The target is acyl carrier protein from Gammaproteobacteria.

Target sequence: MIKANDLWSLMAQADIDVEASEANTEKTFSELGLDSLDVFNFFVEVDTEYGVVVADDEFEALNTLEKVAQRINQSSAA

Starting nanobody, numbered sequentially along the chain: QVQLVESGGGLVQAGGSLRLSCAASRRMDNILYMAWFRQAPGKEREFVAKIYWKRGSTTYGDSVKGRFTISRDKGKNTVYLQMDSLKPEDTAVYYCAALEFTEDGGRYGSNLYWGQGTQVTVSS

All structures and outcomes here are computed predictions, and none was measured in an assay.

## Mutant 1: S57->Y

With S57->Y in CDR2, the binder was predicted to bind better than the starting design. Serine had contacted only the target's D15. Tyrosine gave up the side-chain hydrogen bond to that residue, but kept the backbone one and reached across to the target's A12 and Q13. The broader contact probably outweighed the lost bond, and this mutant became the reference, the design to beat.

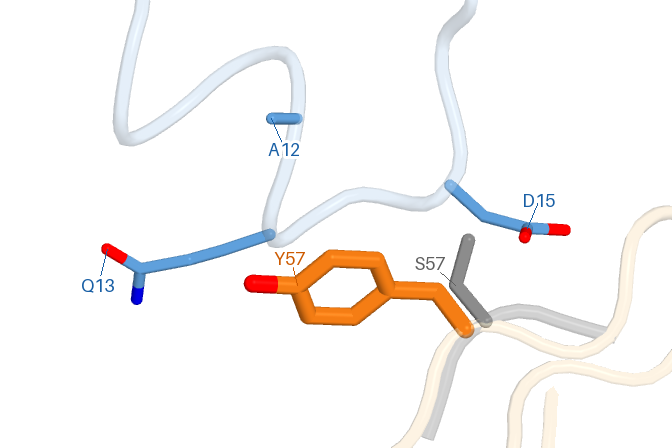
S57->Y beside the target's A12, Q13 and D15, with the old side chain in gray, the new one in orange and target residues in blue. Here and below, any dashes link polar atoms that lie close in one sampled model; the text counts only contacts that most of the models share.

## Mutant 2: F101->H

Once F101->H was introduced in CDR3, the modelled interaction weakened sharply. Phenylalanine had rested against the target's L37 and F40, a hydrophobic patch well suited to a nonpolar ring. The mutant could not be placed reliably on the target, so its contacts are unknown, but histidine's smaller, more polar ring was plausibly a poor match.

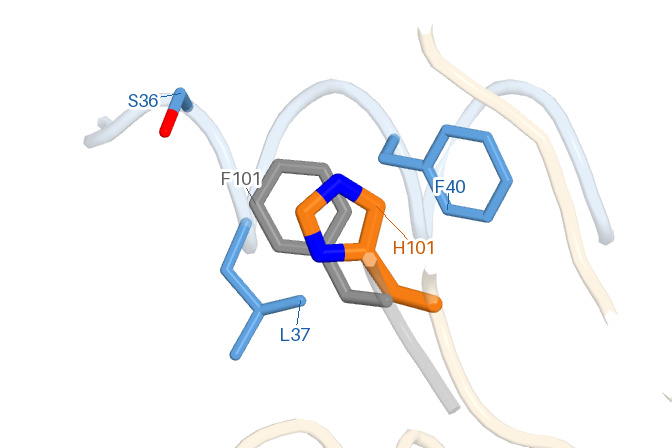
F101->H with the target's S36, L37 and F40.

## Mutant 3: Y108->N

According to the prediction, Y108->N made the binder much worse at holding the target. This CDR3 tyrosine had lain against the target's S36, F40, D56 and F59, with a backbone hydrogen bond to D56. No dependable binding mode emerged with asparagine, whose short polar side chain probably could not replace a broad ring among aromatic neighbours.

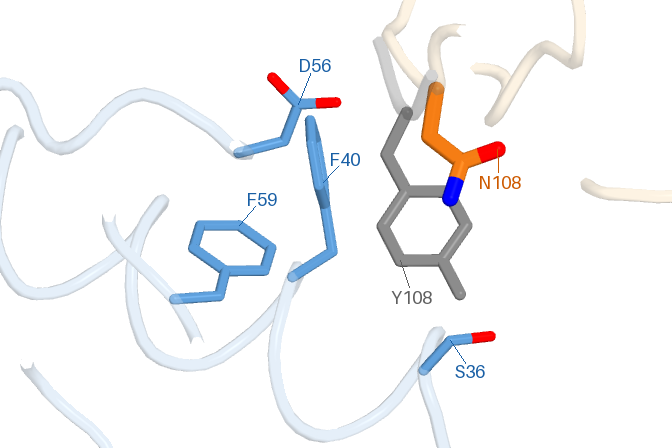
Y108->N, overlaid on the earlier design's pose, with the target's S36, F40, D56 and F59.

## Mutant 4: Y52->H

The Y52->H variant was expected to bind far more weakly than the reference. In CDR2, tyrosine had touched the target's A14, D15, N41 and E45, and hydrogen-bonded to E45. Histidine can form hydrogen bonds too, but it is shorter and may have been unable to span the same surface. The mutant's position on the target was left uncertain.

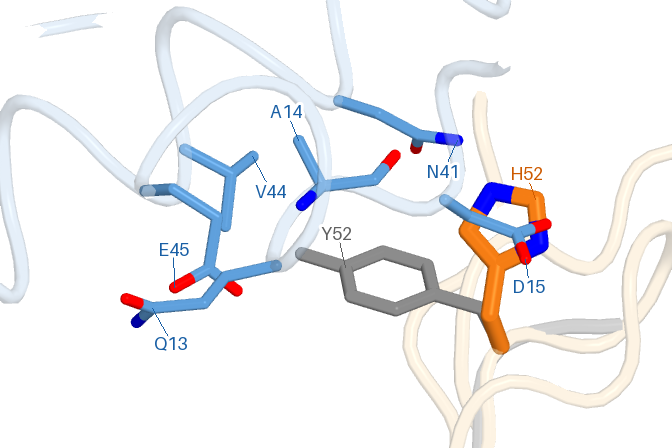
Y52->H, overlaid on the earlier design's pose, with the target's Q13, A14, D15, N41, V44 and E45.

## Mutant 5: G56->L

In the G56->L variant, predicted recognition of the target was much poorer than in the reference. This CDR2 glycine had made a backbone hydrogen bond to the target's D15, as had its neighbours on either side. Glycine permits backbone angles that other residues find costly, so leucine may have distorted or crowded the turn. There was no trustworthy model of the complex to confirm this.

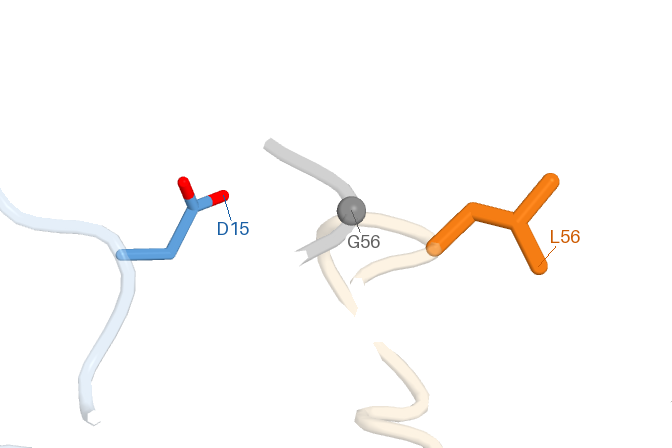
G56->L next to the target's D15.

## Mutant 6: Y108->G

Y108->G, applied to the reference, yielded a far looser binder in the prediction, with no settled position on the target. Glycine could in principle still make the backbone hydrogen bond to the target's D56, but it has no side chain to lay against S36, F40 and F59. Losing that surface, perhaps along with some loop rigidity, was the likely cost.

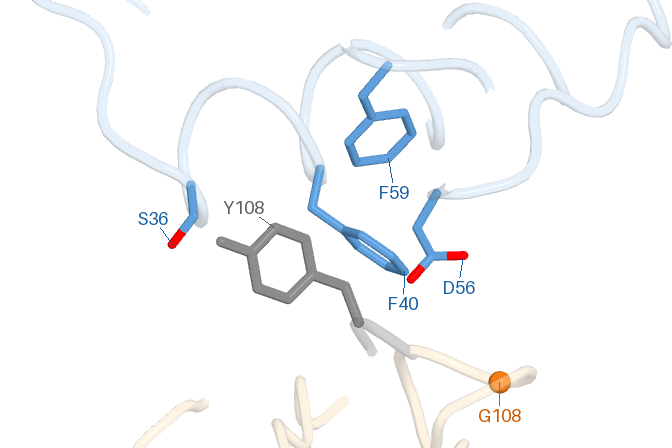
Y108->G, overlaid on the earlier design's pose, with the target's S36, F40, D56 and F59.

## Mutant 7: F101->Y

With Y replacing F at binder position 101, predicted binding fell far below that of the reference. F101->Y added only a hydroxyl to the ring beside the target's L37 and F40, yet the complex could no longer be modelled with confidence. Taken with the histidine result, this suggested a site with little tolerance for polar atoms or a change in ring shape.

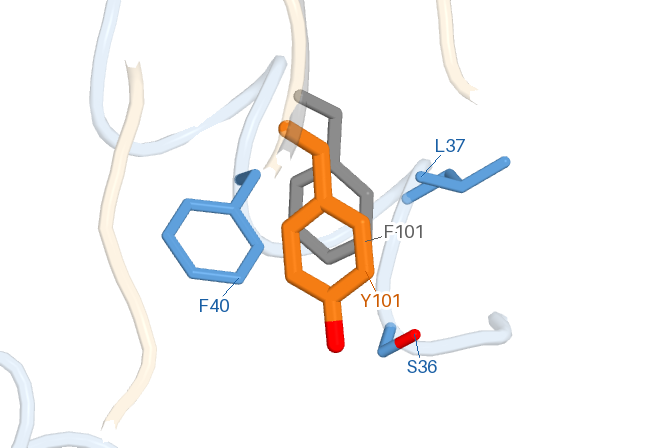
F101->Y with the target's S36, L37 and F40.

## Mutant 8: G109->A

Once G109->A was introduced in CDR3, the computed interaction weakened. Glycine had only grazed the target's F40, and the alanine mutant gave no reliable binding geometry, so the contacts do not explain the loss. The loop may have needed glycine's flexibility, or lacked room for a methyl group.

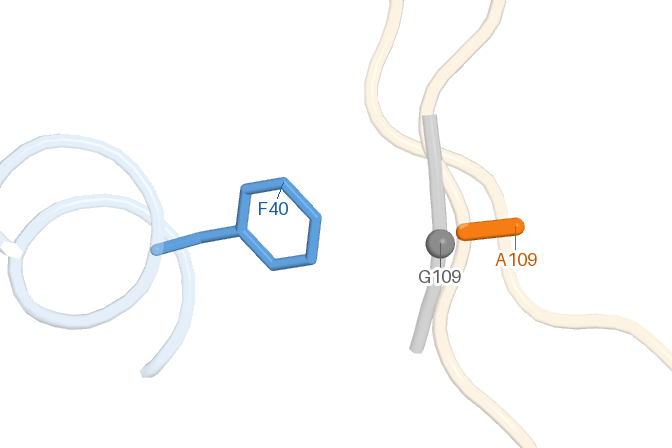
G109->A near the target's F40.

## Mutant 9: R55->N

According to the prediction, R55->N left the binder much less able to hold the target. This CDR2 arginine had formed a salt bridge with the target's D38 while lying against D15 and hydrogen-bonding with it. Asparagine has neither the charge nor the reach of arginine, which probably mattered on such an acidic surface. Where the mutant would sit remained unclear.

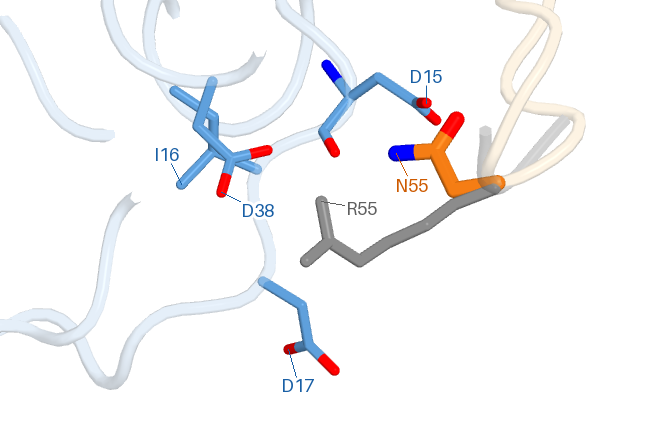
R55->N, overlaid on the earlier design's pose, with the target's D15, I16, D17 and D38.

## Mutant 10: Y108->I

The Y108->I variant was expected to show weaker binding than the reference, and its placement was again uncertain. The drop was smaller than with asparagine or glycine. Hydrophobic bulk may have made up for part of tyrosine's contact with the target's F40 and F59, although a branched side chain was apparently no full substitute for the flat ring.

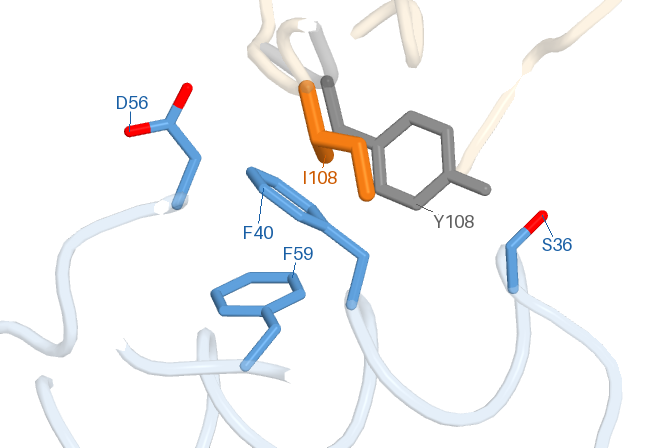
Y108->I with the target's S36, F40, D56 and F59.

## Mutant 11: K54->R

In the K54->R variant, modelled recognition of the target improved over the reference. Lysine in CDR2 had formed salt bridges with the target's D35 and D38. Arginine preserved them and also leaned against the target's L37, so its larger, flat tip seems to have added contact without sacrificing charge. The new reference carried S57->Y and K54->R.

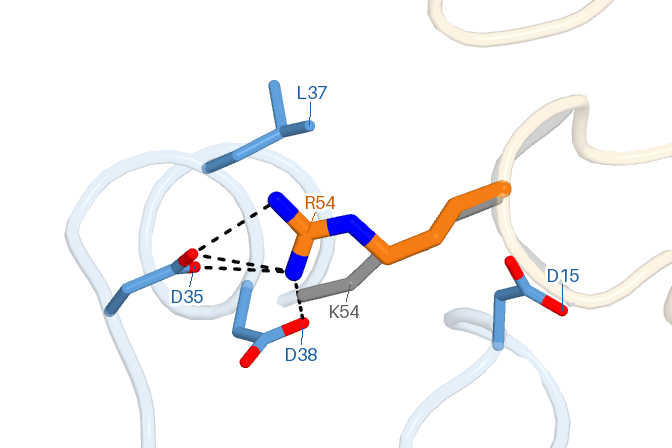
K54->R with the target's D15, D35, L37 and D38.

## Mutant 12: F101->H

F101->H, applied this time to the updated reference, again yielded a much looser predicted binder. Phenylalanine had still been touching the target's L37 and F40, and histidine once more left the binding mode unresolved. The arginine at binder position 54 did not appear to make a polar ring any more acceptable here.

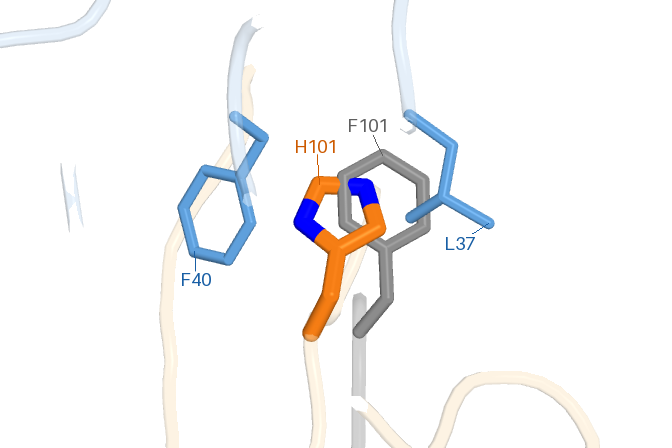
F101->H beside the target's L37 and F40.

## Mutant 13: Y52->F

With Y52->F, the binder was predicted to bind less well than the reference. Phenylalanine kept the ring's contacts with the target's A14, D15, N41 and E45, but had no hydroxyl to hydrogen-bond to E45. That made for a fairly clean comparison, suggesting that the bond contributed on top of the ring's fit.

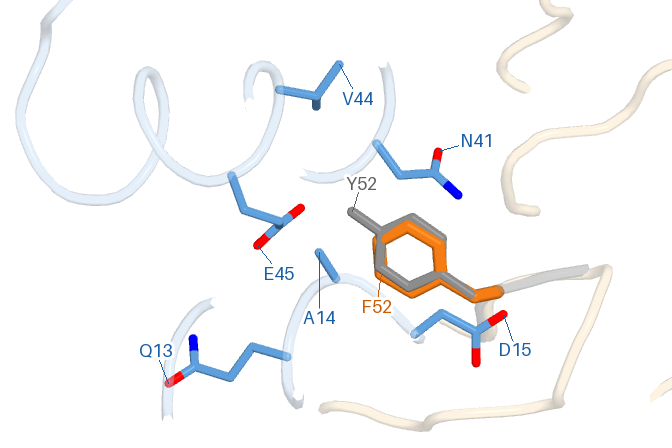
Y52->F with the target's Q13, A14, D15, N41, V44 and E45.

## Mutant 14: L32->A

Once L32->A was introduced in CDR1, the predicted interaction strengthened greatly. Leucine had touched the target's L37 and F40, whereas alanine touched only F40.

Contacts also shifted in CDR3. The binder's L99 moved from the target's V44 to F40, its F101 gained contact with the target's S36, and its E103 formed a hydrogen bond to that serine. Meanwhile, the binder's Y108 lost contact with the target's F40, and its R107 no longer pressed against the target's D56, though the pair was salt-bridged in the resulting model. Removing bulk may have let CDR3 settle more favorably, but no one shift can be given the credit. L32->A joined the earlier edits in the reference.

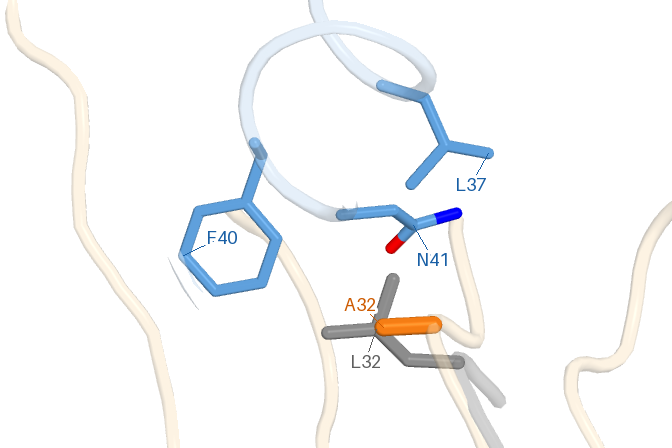
L32->A with the target's L37, F40 and N41.

## Mutant 15: Y52->W

According to the prediction, Y52->W made the binder worse at holding the target. Tryptophan retained contact with the target's A14, D15, N41 and E45, reached V44, and hydrogen-bonded to the backbone of Q13. Like phenylalanine, however, it lost the hydrogen bond to E45. Together with histidine, these results suggested that the site favored tyrosine's particular length and hydroxyl placement.

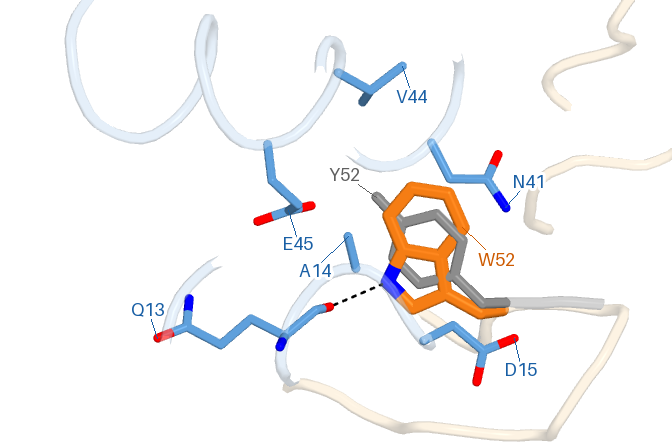
Y52->W with the target's Q13, A14, D15, N41, V44 and E45.

## Mutant 16: R54->V

The R54->V variant was expected to bind more weakly than the reference. Short, uncharged valine lost arginine's salt bridges with the target's D35 and D38, and only brushed D15 and L37. It probably offered too little nonpolar contact to make up for the missing charge.

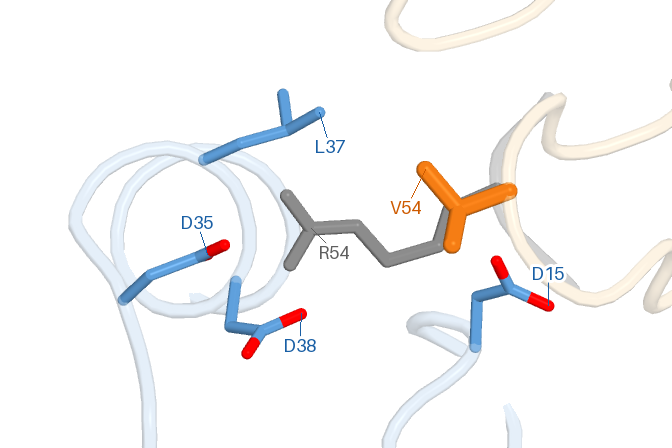
R54->V with the target's D15, D35, L37 and D38.

## Mutant 17: Y57->H

In the Y57->H variant, predicted recognition of the target was about equal to that of the reference. Histidine kept the contacts with the target's Q13 and D15 and the backbone hydrogen bond to D15. Where tyrosine had rested against the target's A12, it hydrogen-bonded to that residue's backbone instead. Either ring seemed able to cover this patch, and the reference kept tyrosine.

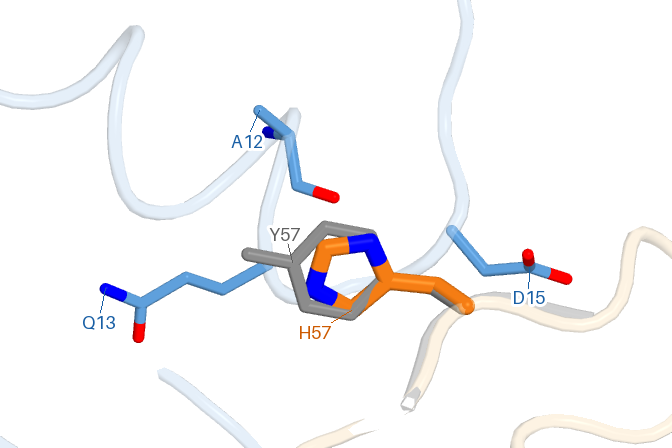
Y57->H with the target's A12, Q13 and D15.

## Mutant 18: R54->Y

R54->Y, applied to the reference, yielded a looser binder in the prediction. Tyrosine lay against the target's D35, L37 and D38 and hydrogen-bonded to D35, but could not form salt bridges. As with valine, the result pointed to positive charge as the main need at this position.

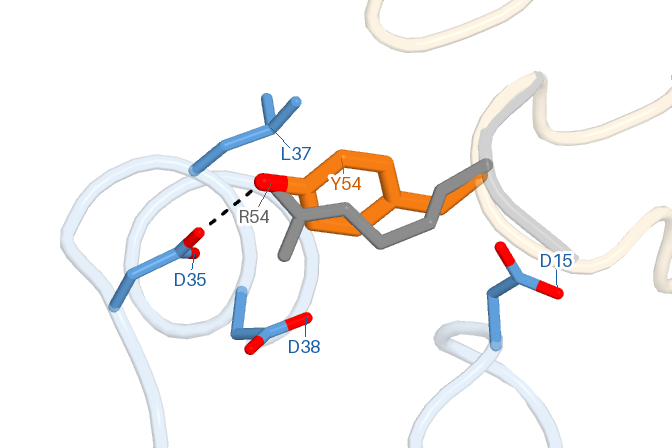
R54->Y with the target's D15, D35, L37 and D38.

## What the target wants from a binder

The best design combined S57->Y, K54->R and L32->A. It was predicted to bind far better than the starting nanobody, with a confidently modelled interface.

Final sequence: QVQLVESGGGLVQAGGSLRLSCAASRRMDNIAYMAWFRQAPGKEREFVAKIYWRRGYTTYGDSVKGRFTISRDKGKNTVYLQMDSLKPEDTAVYYCAALEFTEDGGRYGSNLYWGQGTQVTVSS

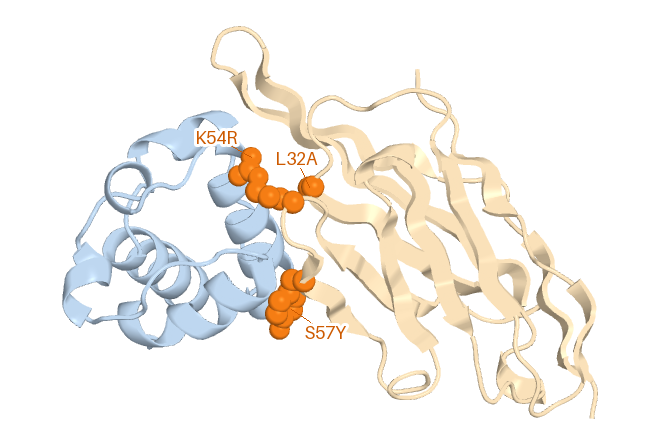
The whole final complex, with the target in pale blue, the binder in pale orange and the side chains that differ from the start as orange spheres.

On the target's acidic surface, the predictions favored long, positively charged side chains: arginine at binder position 54 for the target's D35 and D38, and at 55 for D38 and D15. Neutral replacements fared worse at both. Nearby, they favored tyrosine at binder position 52 to hydrogen-bond to the target's E45, glycine at 56 in the turn that grips the target's D15, and a ring at 57, either tyrosine or histidine.

Around the target's L37, F40 and F59, the predictions favored phenylalanine at binder position 101 and tyrosine at 108, with glycine at 109 and a small alanine in place of leucine at 32. The binder's K50, L99, E103, R107 and S110 also contacted the target in the final model, but were never varied.

The edits to avoid, by these predictions, were those that removed positive charge, made the ring at 101 more polar, replaced the tyrosines at 52 and 108, or added side chains to the glycines at 56 and 109. Extra bulk was no guarantee of better modelled binding: tryptophan at 52 touched more of the target and did worse, while alanine at 32 touched less and did much better.